Mutating an antibody Fv against an acyl carrier protein

The target is an acyl carrier protein from Eubacteriales: MSIKNEILTLIKSKTKLSSSVTETTHLYKDLHFDSLSYVSLLMAVENHFNVTIGLPEMGRCLVVGQMIELVEEKIRRE

The starting Fv, numbered sequentially along each chain: VH: QVQLQQSDAELVKPGASVKISCKASGYVSTRLPVHWAKQKPEQGLEWIGYIRPNNGETKYNEKFKGKATLTADKSSSTAYMQLNSLTSEDSAVYFCKRLSLGHWGQGTTLTVSS VL: DIQMTQSPASLSVSVGETVTITCRASENINGYLAWYQQKQGKSPQLLVYAGDMLADGVPSRFSGSGSGTQYSLKINSLQSEDFGSYYCQHFKNNPWTFGGGTRLEIK

Here is the predicted structure of the unmutated complex.
Amino acid sequence: MSIKNEILTLIKSKTKLSSSVTETTHLYKDLHFDSLSYVSLLMAVENHFNVTIGLPEMGRCLVVGQMIELVEEKIRRE
Amino acid sequence: QVQLQQSDAELVKPGASVKISCKASGYVSTRLPVHWAKQKPEQGLEWIGYIRPNNGETKYNEKFKGKATLTADKSSSTAYMQLNSLTSEDSAVYFCKRLSLGHWGQGTTLTVSS
Amino acid sequence: DIQMTQSPASLSVSVGETVTITCRASENINGYLAWYQQKQGKSPQLLVYAGDMLADGVPSRFSGSGSGTQYSLKINSLQSEDFGSYYCQHFKNNPWTFGGGTRLEIK
């Protein structure tokens, strides 16, 4: 699933931690994102996949697996 | 899962043009870019460019501007690369792939021979 | 343009040996680095992405490491099916440059 691999690459580029990143990883709790780095990641995801992530959806992407599912859903809806 | 099927091998004369196709089977979003690469037998891989089918956005490696033209047909899930003014230096295998880390097509061999 | 210097260009090794292939980028590519395996007559196959993430279905004898400008692919206990060519590629910015490749041959 290349979408997953691309999202994981974006996430790893935004963290200083070298720990394993999986679908159950929480961006704030496990990778210590703050609001600025989280918004930066969302913008990178939007640009990379040419999708829009609106305000109601931002709170539903805090776990890596949720972000993957949301992006996959948006790509399917085109 | 998505598979990419490229058009058959081509044998062409110098100075001609060729159009190579890359058709996706299964569901494929038109938002996702299709990348193209060149590989000569004794040389490495070179990235040519991409096209994002939904809006026609293209990016080209400067080396291939004027040589390659990328287009796409959203309704048939097919991307195309046209190569112009062919010389023996254009003889290579050409690959398409989806996204930066996506699956590759099987390759299309182009032979430019007088 | 970001240059990718891959070494060695070729290796002759025996089944069971451990192999390390390296790529150096001319500037920081921040983990936007993939490793591909290509068997003769076939298209490239993804082995590693993000510098060190193993792609699905790839045997655990393969591993990636590195950051910044220095990256390595390691193959432990080489198997007969591992012979072929290996390429690194960065995908940080245009152009998305490949390394020159490493041909891995049976000794």

All structures and outcomes here come from computational prediction, not from measurement in an assay.

Q: What happens when L99N puts a polar side chain into heavy-chain CDR3?

A: The variant scores level with the starting design, which remains the reference. Leucine rests against target Ser2 and Glu6, while asparagine keeps only Glu6, suggesting that the Ser2 contact matters little.

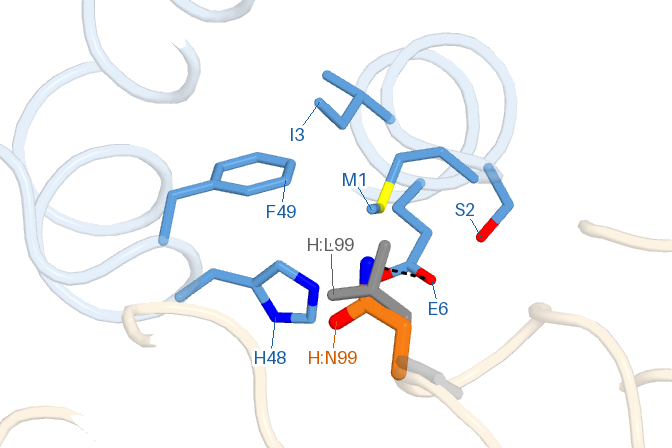
Heavy-chain L99N, with the old side chain gray, the new one orange, and target residues including Ser2 and Glu6 blue. Each close-up shows one of several predicted models, with close polar atoms joined by dashes; the text goes by what most predictions agree on, which may be fewer bonds.

Q: Can the same loop take a serine, in heavy-chain G102S?

A: A large loss is predicted, so glycine stays. It only grazes target Ser2 and Glu6, and the variant cannot be placed reliably on the target. The loop may need glycine's small size or backbone freedom.

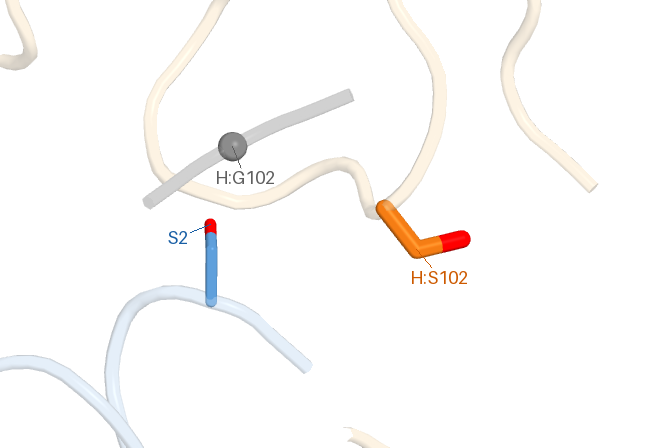
Heavy-chain G102S superimposed on the reference pose, beside target Ser2.

Q: How does Y32L, in light-chain CDR1, fare?

A: It is predicted to bind better and becomes the reference. Tyrosine lies against target Thr9, Leu10 and Ser13, hydrogen-bonding to Ser13; leucine simply touches Ser13. Heavy-chain Ser29 also loses its bond to the target Ile75 backbone, and light-chain Phe91 leaves target Thr9. These losses do not explain the gain.

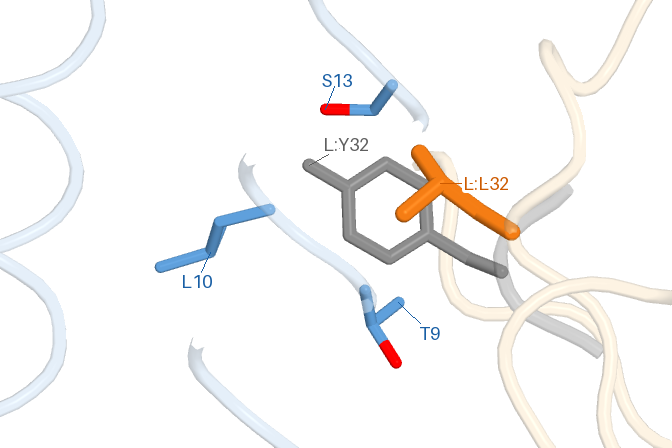
Light-chain Y32L with target Thr9, Leu10 and Ser13.

Q: What about M53L, one hydrophobic residue for another in light-chain CDR2?

A: Predicted affinity is essentially unchanged, and methionine stays. Both residues meet target Lys12; leucine also reaches target Leu8, to no evident benefit.

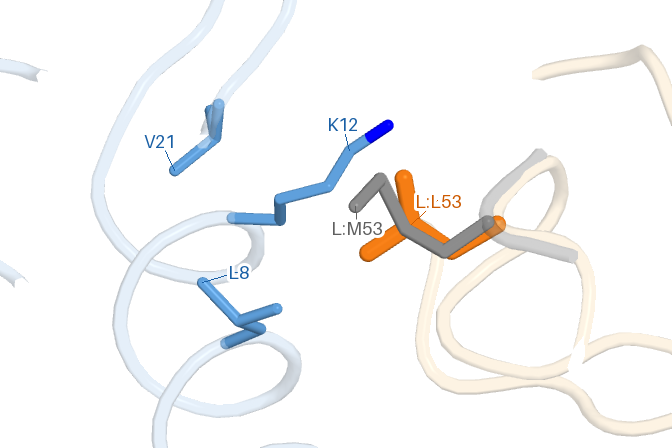
Light-chain M53L with target Leu8, Lys12 and Val21.

Q: Does moving a side-chain branch matter, as in heavy-chain L99I?

A: This mutation is expected to reduce affinity sharply and is dropped. Leucine contacts target Glu6, whereas the variant has no dependable bound arrangement. Isoleucine branches at the beta carbon, next to the backbone, and may distort the loop.

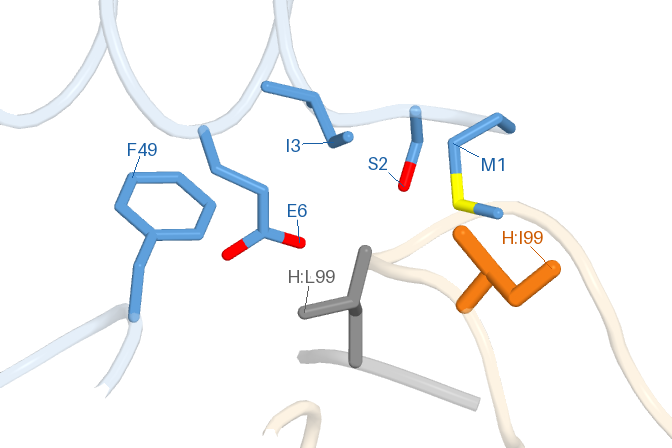
Heavy-chain L99I superimposed on the reference pose, near target Ser2, Glu6 and Phe49.

Q: And the smaller valine, heavy-chain L99V?

A: It scores below the reference, so leucine stays. Valine keeps the contact with target Glu6 and even adds a backbone-to-backbone hydrogen bond with target Met1. The contacts do not account for the loss, but valine shares isoleucine's beta branch, a plausible cause.

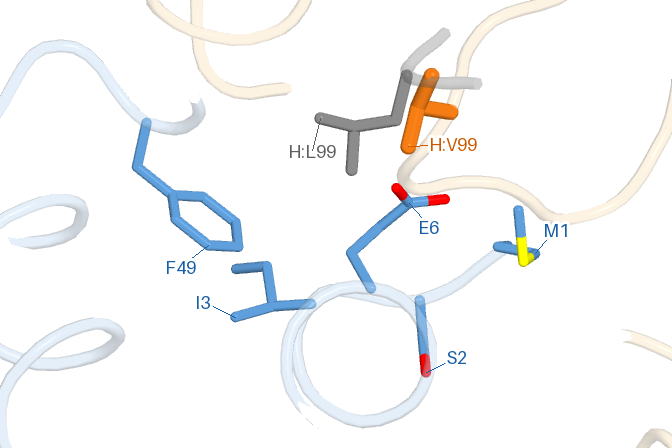
Heavy-chain L99V with target Met1, Glu6 and Phe49.

Q: What does an extra methyl group do next door, in heavy-chain S100T?

A: Little change is predicted, and serine is retained. Both residues hydrogen-bond to target Glu6 through backbone and side chain, so threonine appears to do the same job. Heavy-chain Ser29 gains packing and a hydrogen bond at target Ile75, without shifting the outcome.

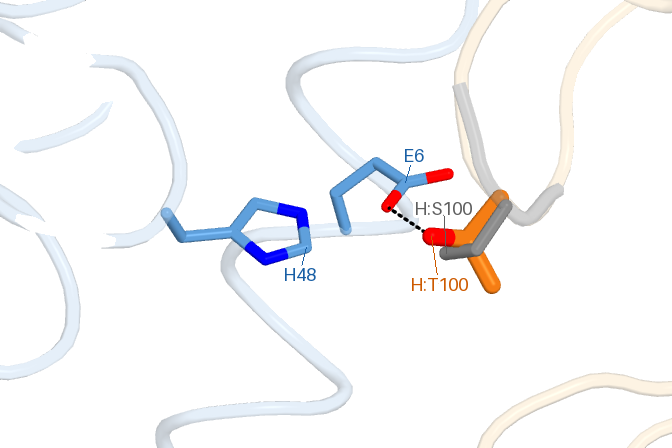
Heavy-chain S100T with target Glu6 and His48.

Q: What follows when G31N replaces a glycine in light-chain CDR1?

A: The result is a predicted gain, and the new reference carries Y32L/G31N. Glycine has no consistent target contact, while asparagine leans on target Lys12 and hydrogen-bonds to its backbone, a natural role for an amide. Light-chain Asn30 now nestles against target Ser13, and heavy-chain Ser29 recovers its bond to the target Ile75 backbone. Any of these may contribute.

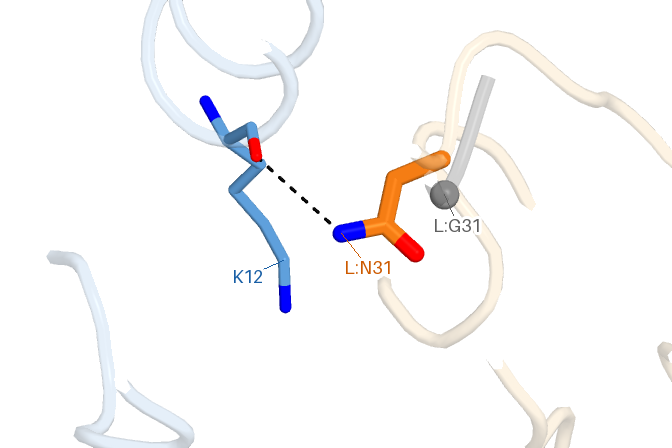
Light-chain G31N with target Lys12.

Q: Does a negative charge in heavy-chain CDR2, from G56D, make a difference?

A: The variant scores about the same and is not kept. Neither glycine nor aspartate steadily engages the target, so the charge probably has no partner there.

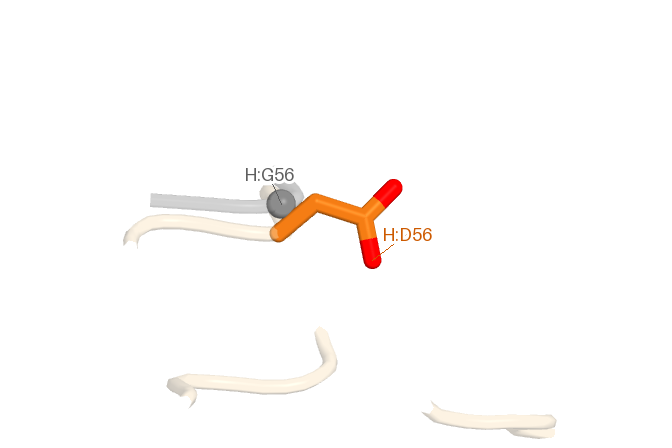
Heavy-chain G56D, with no target residue near enough to draw.

Q: What if heavy-chain S100G removes a side chain altogether?

A: The variant is predicted to bind worse and is set aside. Glycine keeps the backbone hydrogen bond to target Glu6 but lacks the hydroxyl's bond. Threonine preserves both and is tolerated, which suggests that the hydroxyl matters. Other contacts shift too: heavy-chain Arg31 loses its backbone bond to target Glu78 and meets target Ile75, while heavy-chain Leu99 reaches target Ile3.

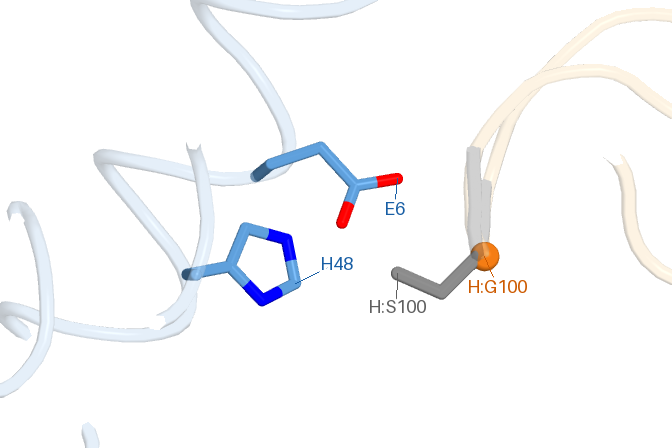
Heavy-chain S100G with target Glu6 and His48.

Q: How does light-chain CDR3 respond to P95I?

A: The mutation is expected to enhance affinity and joins the reference. Neither proline nor isoleucine has a lasting target contact, so the effect is probably indirect, perhaps through altered loop geometry. Heavy-chain Tyr27, Ser29 and Leu99 gain packing against target Arg76, Ile75 and Phe49, respectively, while heavy-chain Arg31 gives up its contacts with target Glu78.

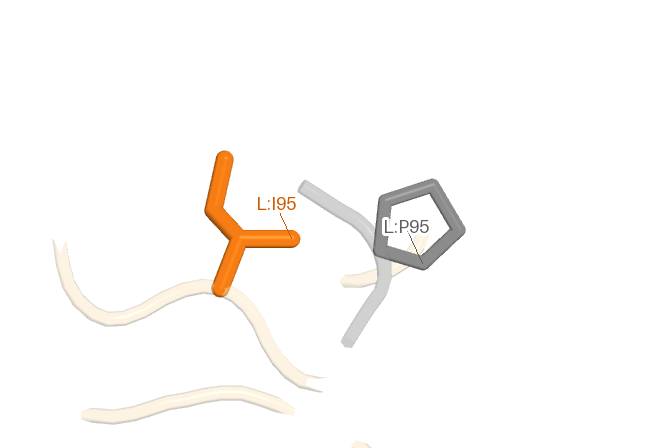
Light-chain P95I, with the old binder superimposed on the new pose and no target residue near enough to draw.

Q: What comes of shortening an arginine in heavy-chain CDR1, with R31S?

A: Predicted binding holds steady, and the reference keeps arginine. Its hydrogen bond to the target Asn50 backbone disappears, and serine only brushes target Phe49, Asn50 and Glu78. That bond seems dispensable.

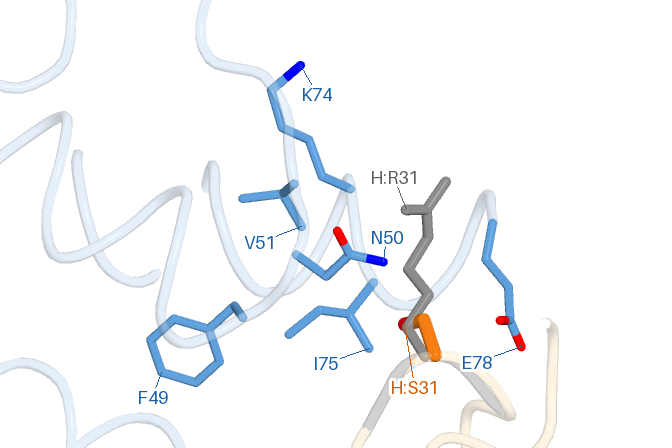
Heavy-chain R31S with target Phe49, Asn50 and Glu78.

Q: What does Y49P do in the light-chain framework?

A: It scores far below the reference and is discarded. Tyrosine hydrogen-bonds to target Asn5 and covers both Asn5 and Leu8; proline merely touches Asn5. Light-chain Met53 picks up target Leu8, but light-chain Asn31 loses target Lys12, and heavy-chain Tyr27 no longer packs against target Arg76. The missing ring and hydroxyl, proline's backbone constraint, or both could be responsible.

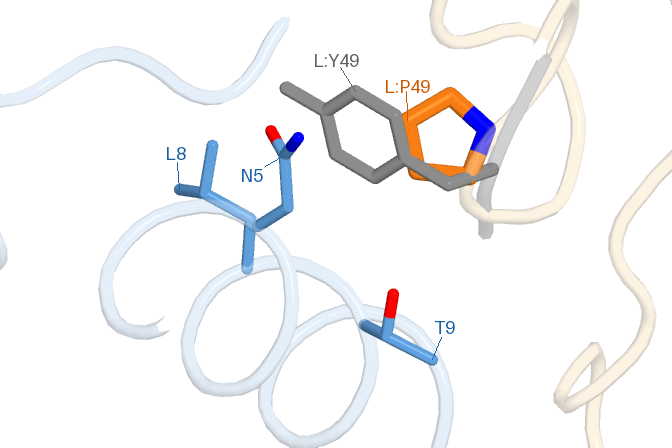
Light-chain Y49P with target Asn5, Leu8 and Thr9.

Q: How does isoleucine fare in heavy-chain CDR1, as L32I?

A: Neither gain nor loss is predicted, so leucine remains. Both hydrophobic side chains sit against target Ile75. Heavy-chain Thr30 gains packing with target Glu78, while heavy-chain Arg52 loses a hydrogen bond to the target His48 backbone.

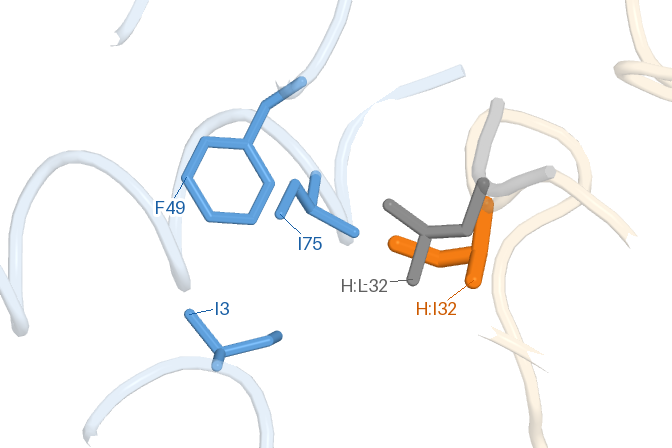
Heavy-chain L32I with target Ile3, Phe49 and Ile75.

Q: What about a positive charge in heavy-chain CDR3, from L99R?

A: It scores on a par with the reference and is not adopted. Leucine contacts target Glu6 and Phe49; arginine forms a salt bridge with Glu6, touches target Ile3 and hydrogen-bonds to the target Ser2 backbone. Losses may offset this: the Phe49 contact goes, heavy-chain Tyr27 and Ser29 lose packing, and heavy-chain Ser100 loses its backbone bond to Glu6.

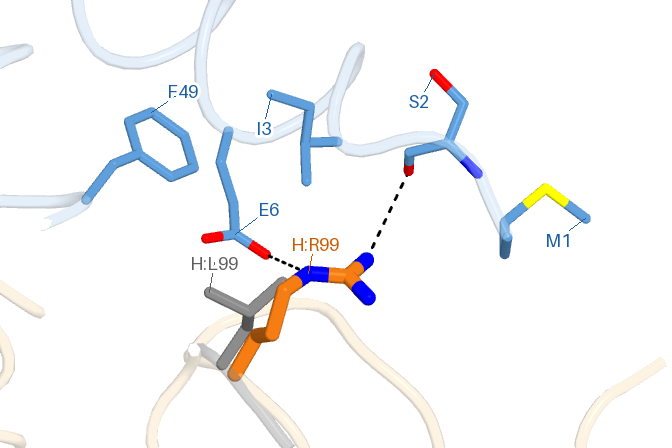
Heavy-chain L99R with target Ser2, Ile3, Glu6 and Phe49.

The best design carries light-chain G31N/Y32L/P95I and is predicted to bind far better than the start, with a confidently modelled interface: VH: QVQLQQSDAELVKPGASVKISCKASGYVSTRLPVHWAKQKPEQGLEWIGYIRPNNGETKYNEKFKGKATLTADKSSSTAYMQLNSLTSEDSAVYFCKRLSLGHWGQGTTLTVSS VL: DIQMTQSPASLSVSVGETVTITCRASENINNLLAWYQQKQGKSPQLLVYAGDMLADGVPSRFSGSGSGTQYSLKINSLQSEDFGSYYCQHFKNNIWTFGGGTRLEIK

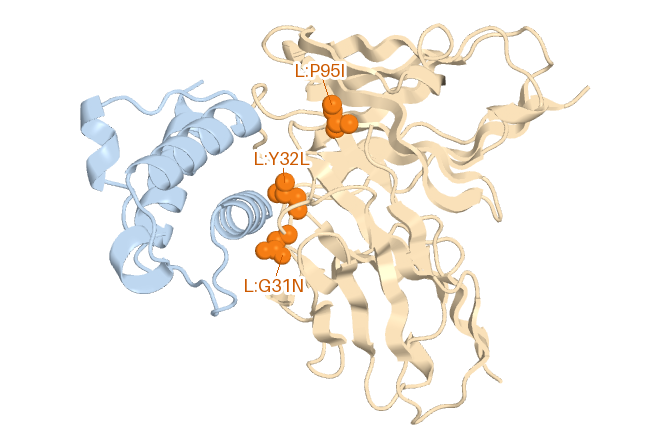
The final complex, with the target pale blue, the binder pale orange and side chains that differ from the start as orange spheres.

For this target, the predictions favor a light chain that lies along the helix running through target Asn5 to Ser13. Light-chain Tyr49 offers a ring and a hydrogen bond at target Asn5, and light-chain Asn31 and Asp52 bring an amide and a negative charge to target Lys12. Leucine is preferred over tyrosine at light-chain position 32, and isoleucine over proline at 95, though that position makes no steady contact.

In the heavy chain, the predictions favor holding target Glu6 with the backbones of Ser100 and Leu101, with a hydroxyl at 100, glycine at 102 and no beta branch at 99. Heavy-chain CDR1 covers the target's C-terminal end, with an aliphatic residue at 32 against target Ile75, and its Ser29 and Thr30 hydrogen-bonding to target Glu78. The choices to avoid are isoleucine or valine at heavy-chain 99, glycine at 100, serine at 102, and proline at light-chain 49.